User: The target is an SCP domain-containing protein from Mesangiospermae.

Target sequence: MEMRSKFTLGTFLLLSSLVSLSYSYSTDEDSSQLMSRRLLNQASDMSIQQYLIPHNIIREERRLPPLKWSKKLAKFASWWAHKRQADCALIHSNSDYGENLFWGSGKDWKPGDAVAAWAEEKDYYDHKKNTCTKNKDCLHYTQMIWKDSLKIGCAKVVCRSGDTLIGCNYDPHGNVIGQKPF

Starting minibinder: MIISRIKLDGATPEEAINALKAYGEDFAKKLPKYKLDKKIFEKKLPDGKIVYVLRFTIKKTGYEVDLEIEL

Computed backbone of the complex, before any changes:
Amino acid sequence: MEMRSKFTLGTFLLLSSLVSLSYSYSTDEDSSQLMSRRLLNQASDMSIQQYLIPHNIIREERRLPPLKWSKKLAKFASWWAHKRQADCALIHSNSDYGENLFWGSGKDWKPGDAVAAWAEEKDYYDHKKNTCTKNKDCLHYTQMIWKDSLKIGCAKVVCRSGDTLIGCNYDPHGNVIGQKPF
Amino acid sequence: MIISRIKLDGATPEEAINALKAYGEDFAKKLPKYKLDKKIFEKKLPDGKIVYVLRFTIKKTGYEVDLEIEL
């Protein structure tokens, strides 16, 4: 078991397979737990930015106020996504929040994928007429650029099928009938 | 003009820069229609702390959006 003072990283895999090798000892398990906590924190914060930055780039291009992250909206989005986790159905919640949903098949889709898909609907929106191209959805995009929406919170689940459901909620809601986003 | 800042306790400067590079590359792949200049740099705050910055500049308008990592 042993011997290795420098067991450093290079032989980690061999035996310790154990473990450790992985190394080493002593510090192996403590280091692994610390690294896991850092990675988890990093992923969570970066996930939020995968939702926020694209929204706020698109809004800043039009000089709209930036959205701010809301833990309350994120908790709501998480609750709804988990409620849908078994069937992965693209069904809106029944709330007064604005809501964008995304479904993707066959892999662990990321927050940036959902936001990109919603943002691409810009091509189907005619601001002058305030209309979508016939037979196209543009209302995910118009929610993203809704001037009076101030807060956003989002969540993701990987469904039992392996598909991904992602949702964002907005407060105040946008897409008010008869109004333009800006 | 718009700044989003996150804190990555325990990260090294290299890890912070690599996270910003990965974020910027992923963004470019997903939203290629938005013509953005990107640069990464460090910024010293008044209290002496360093933050690492990914700056997006919107080519059409010149407006800027920053993502910052504080260690």

All structures and binding outcomes here are computed, and would need experiments to confirm them.

True or false: K33Y would cost the binder some of its binding.

Reply: True, binding is predicted to drop. Lys33, in a binder loop, forms a salt bridge with target Asp123. Tyrosine has no positive charge to offer that carboxylate, which may explain the loss, though the mutant cannot be placed reliably on the target. The starting design remains the parent.

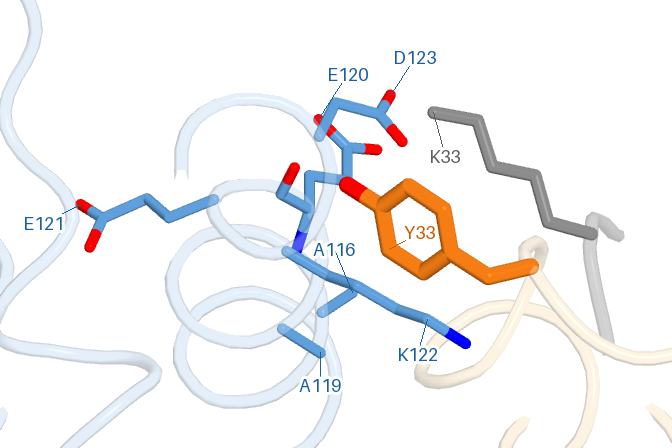
K33Y laid onto the parent's pose near target Ala116, Glu120 and Asp123, with the old side chain gray, the new one orange and target residues blue. Here and below, any dashes link polar atoms that lie close in one sampled model; the discussion ignores those that don't recur across predictions.

User: Consider Y63F. Does it raise, lower or preserve binding?

Reply: It roughly preserves predicted binding. Tyr63, on the binder's fourth strand, rests against target Glu60 and Arg63, while phenylalanine keeps only Glu60. Binder Ile6 also loses target Gln49, and binder Ile58 loses target Glu61. The hydroxyl appears to contribute little, and the parent keeps tyrosine.

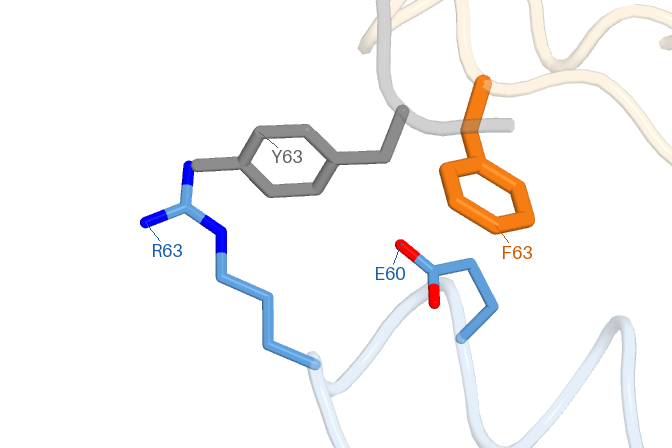
Y63F beside target Glu60 and Arg63.

User: Were the binder to carry K60A, how would it fare relative to the parent?

Reply: Likely worse. Binder Lys60 sits in a loop and only grazes target Glu61, and the alanine mutant has no dependable modelled pose. So faint a contact hardly explains the result, although removing a positive charge near an acidic patch could matter. Lys60 stays.

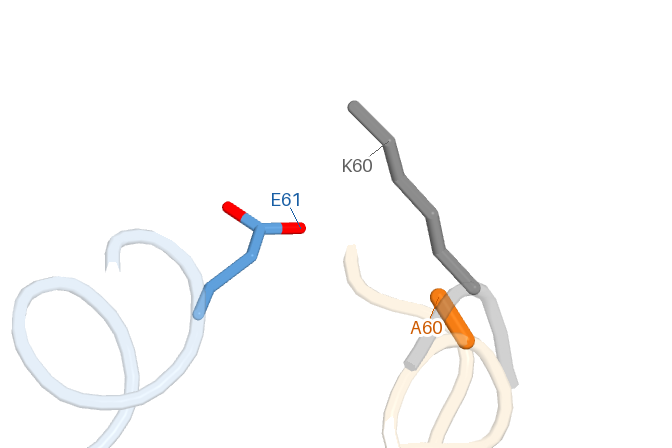
K60A near target Glu61.

User: Is A19E something I'd regret ordering, binding-wise?

Reply: No, it is predicted to improve binding. In the binder's first helix, alanine and glutamate alike just brush target Met46. Elsewhere, binder Val65 gains a hydrophobic contact with target Ile53. That may help, but the glutamate's own contacts do not explain the gain. This mutant becomes the parent.

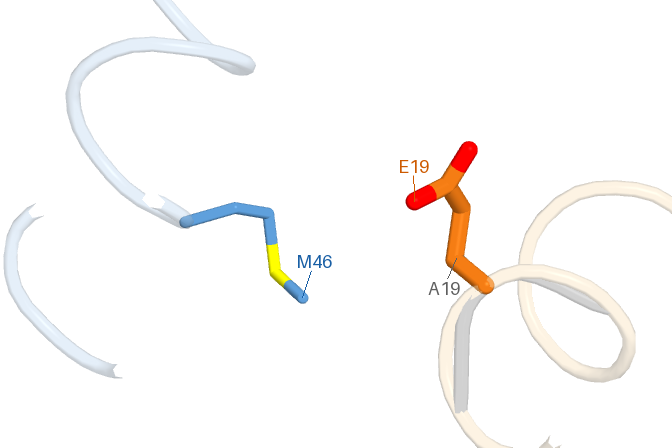
A19E near target Met46, with the old binder laid onto the new pose.

User: Say whether Y63R raises binding.

Reply: It does, by prediction. In the current parent, Tyr63 lies against target Glu60 and Arg63 and hydrogen-bonds to the latter. Arginine keeps both neighbours and trades that bond for a salt bridge with Glu60. It also sits near the like charge of target Arg63, as binder Lys60 now does with target Arg62, but the new ion pair seems to outweigh any repulsion. Y63R is carried forward.

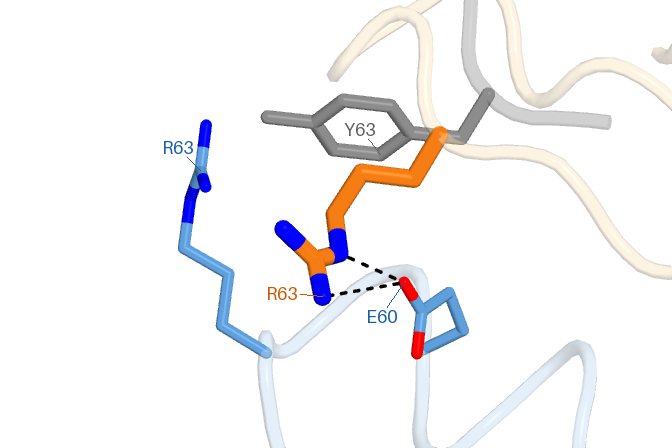
Y63R with target Glu60 and Arg63.

User: How would you characterise the impact of I58K on the bound state?

Reply: The modelled bound state is strongly destabilised. Binder Ile58, on the third strand, nestles against target Ile57, Glu60 and Glu61. Lysine might seem suited to two glutamates, yet the mutant has no trustworthy pose. The site probably needs a compact hydrophobic group against Ile57 and the glutamates' carbon stems. The parent is unchanged.

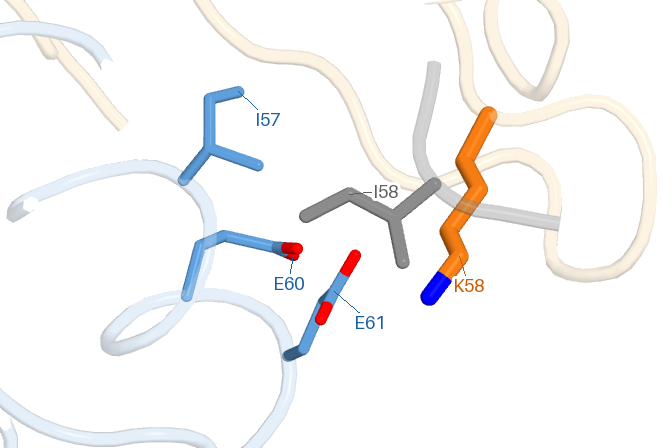
I58K with target Ile57, Glu60 and Glu61.

User: True or false: N18E+Y23F would cost the binder some of its binding.

Reply: False; predicted binding rises greatly. Both positions are in the binder's first helix. Residue 18 makes no consistent target contact before or after. Tyr23 lies against target Gln49, Gln50 and Ile53 and hydrogen-bonds to the Gln49 backbone. Phe23 gives up that bond, keeps those neighbours and adds target Met46, while binder Lys33 gains a salt bridge with target Glu120. A less polar ring may suit this patch, but neither replacement appears alone, so the credit cannot be assigned. Both enter the parent.

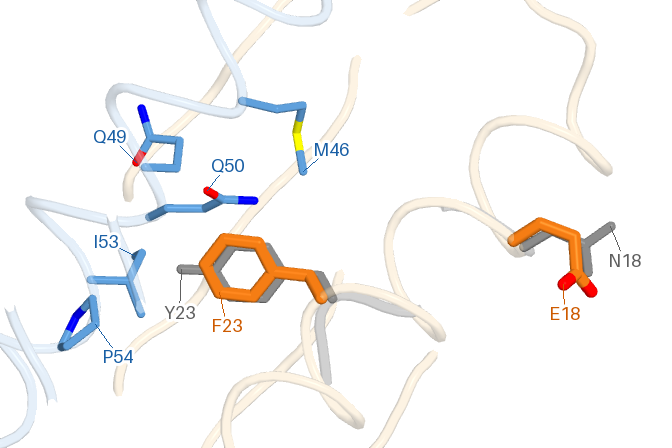
N18E+Y23F, with target Met46, Gln49, Gln50, Ile53 and Pro54.

User: Consider I2A. Does it raise, lower or preserve binding?

Reply: It is expected to preserve it. Ile2, on the binder's first strand, touches target Glu60 and Pro66. Alanine retains only Pro66, while binder Met1 gains a backbone hydrogen bond to Glu60. The larger side chain seems dispensable, but with no clear gain the parent keeps Ile2.

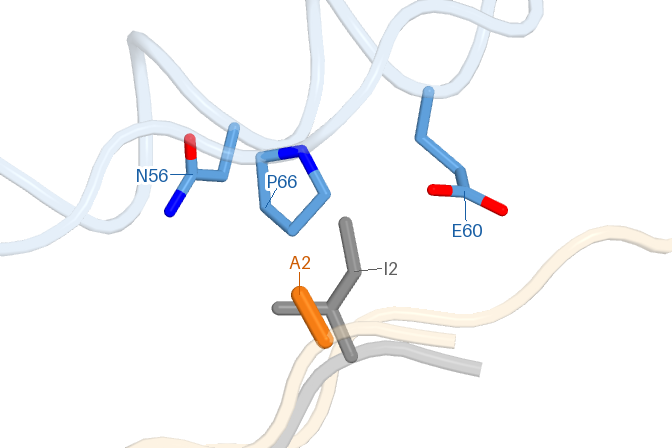
I2A near target Asn56, Glu60 and Pro66.

User: Were the binder to carry R63W, how would it compare with the parent?

Reply: Likely far worse. Tryptophan still lies against target Glu60 and Arg63 and removes the close pair of positive charges, but it forfeits the salt bridge to Glu60. Together with arginine's advantage over tyrosine, this suggests that the ion pair matters more than aromatic surface. The ring's bulk may add to the cost. The binder keeps Arg63.

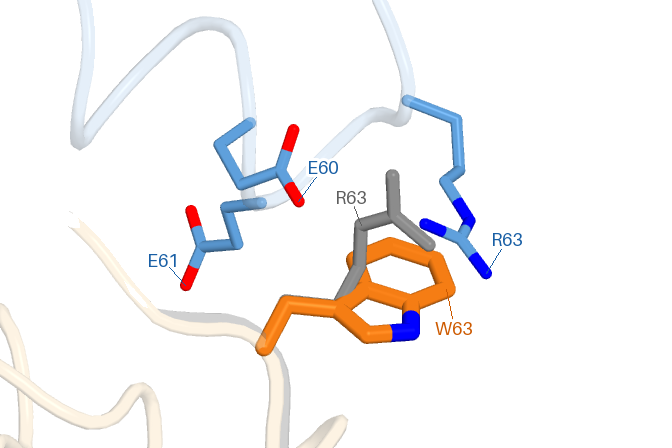
R63W beside target Glu60, Glu61 and Arg63, with the old binder laid onto the new pose.

User: Would I regret ordering F27I?

Reply: No, computed binding improves. Phe27, in the binder's first helix, contacts target Pro54 and Ile57, whereas isoleucine keeps only Pro54. Elsewhere, binder Gly10 gains a backbone hydrogen bond to target Arg38, binder Glu19 settles against target Met46, and binder Leu31 exchanges target Ala116 for Pro54. The smaller side chain may let the helix seat better. This mutant is the new parent.

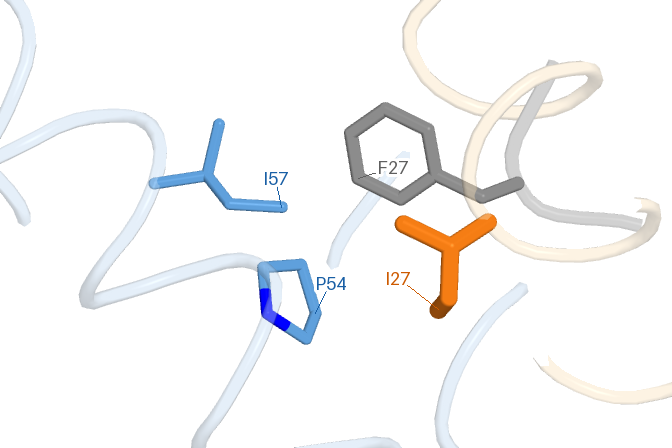
F27I with target Pro54 and Ile57.

User: Say whether I58D raises binding.

Reply: It doesn't; predicted binding falls sharply. Binder Ile58's contacts with target Ile57, Glu60 and Glu61 give way to a carboxylate close to the negative Glu61, and the binder shifts. Its Met1 and Ile3 now reach target Glu60, and Ile3 also meets Ile57. Meanwhile, binder Ser4 loses its hydrogen bond to target Gln49, and binder Ile6 leaves target Asp45 and Met46. Since both charges fare badly here, lost hydrophobic contact is the likely common cause. Ile58 stays.

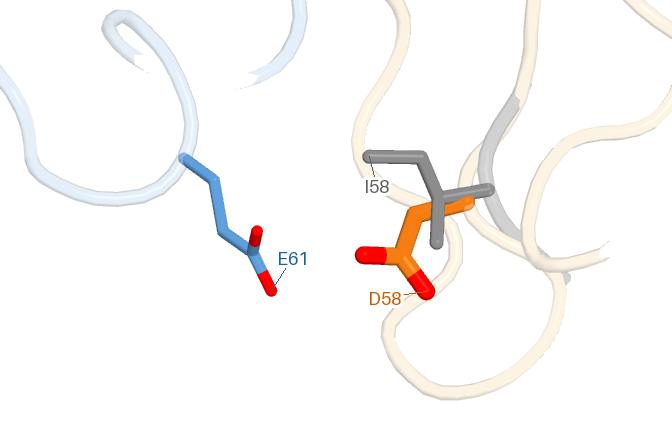
I58D near target Glu61, with the old binder laid onto the new pose.

User: How would you characterise the impact of E15Q on the bound state?

Reply: Its predicted stability is essentially unaltered. Glu15, in the binder's first helix, touches target Met35 in this parent. Glutamine finds no lasting partner, and the backbone hydrogen bond from binder Gly10 to target Arg38 disappears. Neither contact seems to carry much weight. The parent keeps Glu15.

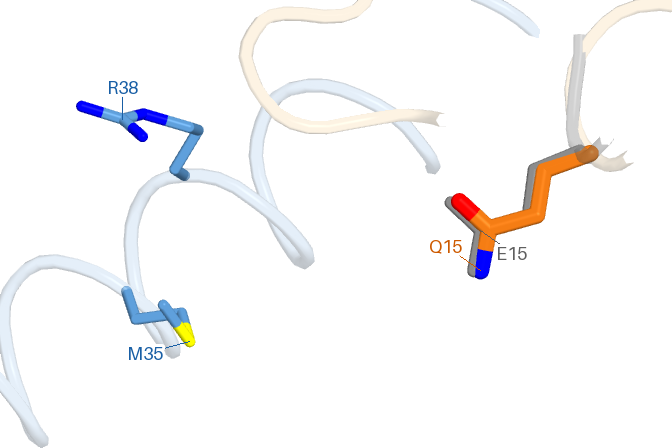
E15Q near target Met35 and Arg38.

User: True or false: K7H would cost the binder some of its binding.

Reply: False; binding is expected to hold. Lys7, on the binder's first strand, only skims target Gln42 and Asp45, and histidine skims Asp45 alone. There is probably little here to lose, and the parent stays as it is.

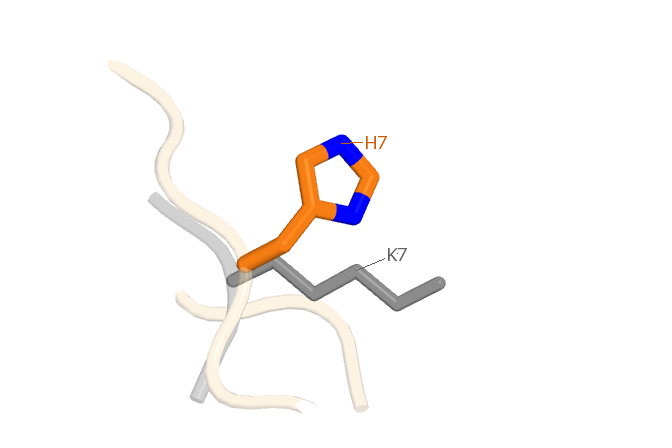
K7H, with no target residue close enough to be drawn.

User: Consider G10L. Does it raise, lower or preserve binding?

Reply: It preserves modelled binding. Gly10, in a binder loop, hydrogen-bonds through its backbone to target Arg38. Leucine instead lays its side chain against target Met35, Arg38 and Leu39. The added hydrophobic contact may simply offset the lost bond, or this region may matter little. Gly10 is retained.

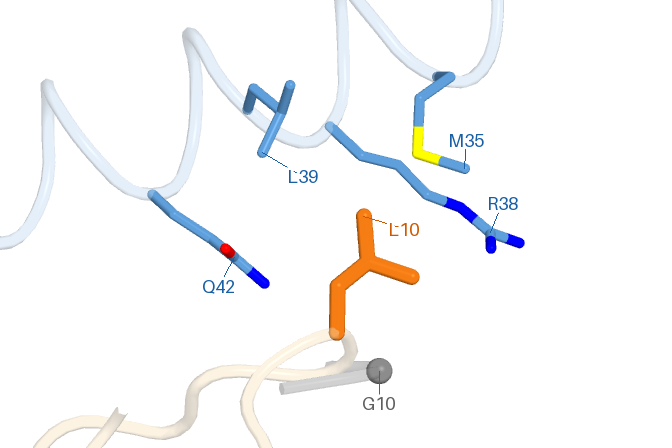
G10L with target Met35, Arg38, Leu39 and Gln42.

User: Were the binder to carry I27V, how would it fare relative to the parent?

Reply: Likely on par. Binder Ile27 rests on target Pro54, while the shorter valine only just reaches Pro54 and Ile57. Binder Leu31 also loses its contact with target Ile57. Either branched aliphatic residue appears adequate, and the parent keeps isoleucine.

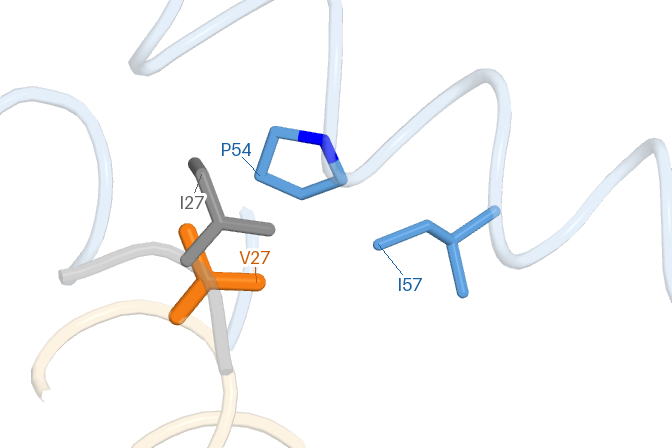
I27V beside target Pro54 and Ile57.

User: Which design ranks best overall?

Reply: The one carrying N18E+A19E+Y23F+F27I+Y63R. It is predicted to bind far better than the start, and its interface is modelled with confidence.

Its sequence: MIISRIKLDGATPEEAIEELKAFGEDIAKKLPKYKLDKKIFEKKLPDGKIVYVLRFTIKKTGREVDLEIEL

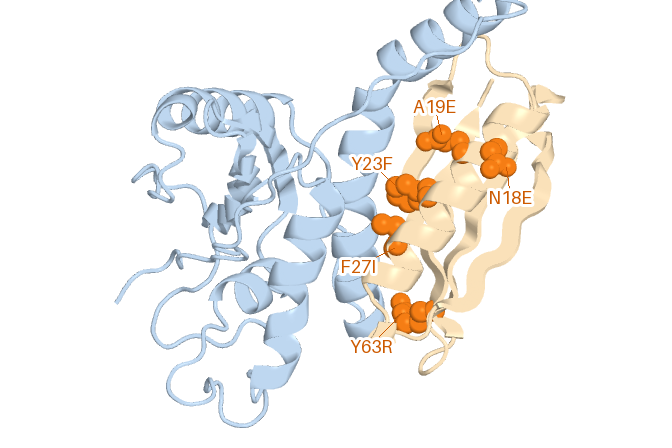
The whole complex, with the target pale blue, the binder pale orange and the side chains that differ from the start as orange spheres.

User: What does this target want from a binder?

Reply: The predictions favor hydrophobic cover along the target's helical surface from Met46 to Ile57. Binder Ile6 and Phe23 meet Met46 and Gln49, binder Phe23 and Phe56 cover Ile53, and binder Leu31, Leu36, Phe56, Ile58 and Val65 gather around Ile57. Of these, only positions 23 and 58 are varied, so the others' importance is inferred from contacts. Binder position 58 favors a hydrophobic side chain, and position 27, over target Pro54, favors isoleucine or valine over phenylalanine. Phe23 is supported only in combination with Glu18, and Glu19 helps for unclear reasons.

Around that core, the predictions favor positive binder residues near the target's acids: Arg63 at Glu60, Lys33 at Asp123 and, less clearly, Lys60 near Glu61. Binder positions 2, 7, 10 and 15 tolerate the replacements tried without benefiting. The changes to avoid, by these predictions, are either charge at binder position 58, tryptophan in place of its Arg63, and giving up its Lys33 or Lys60.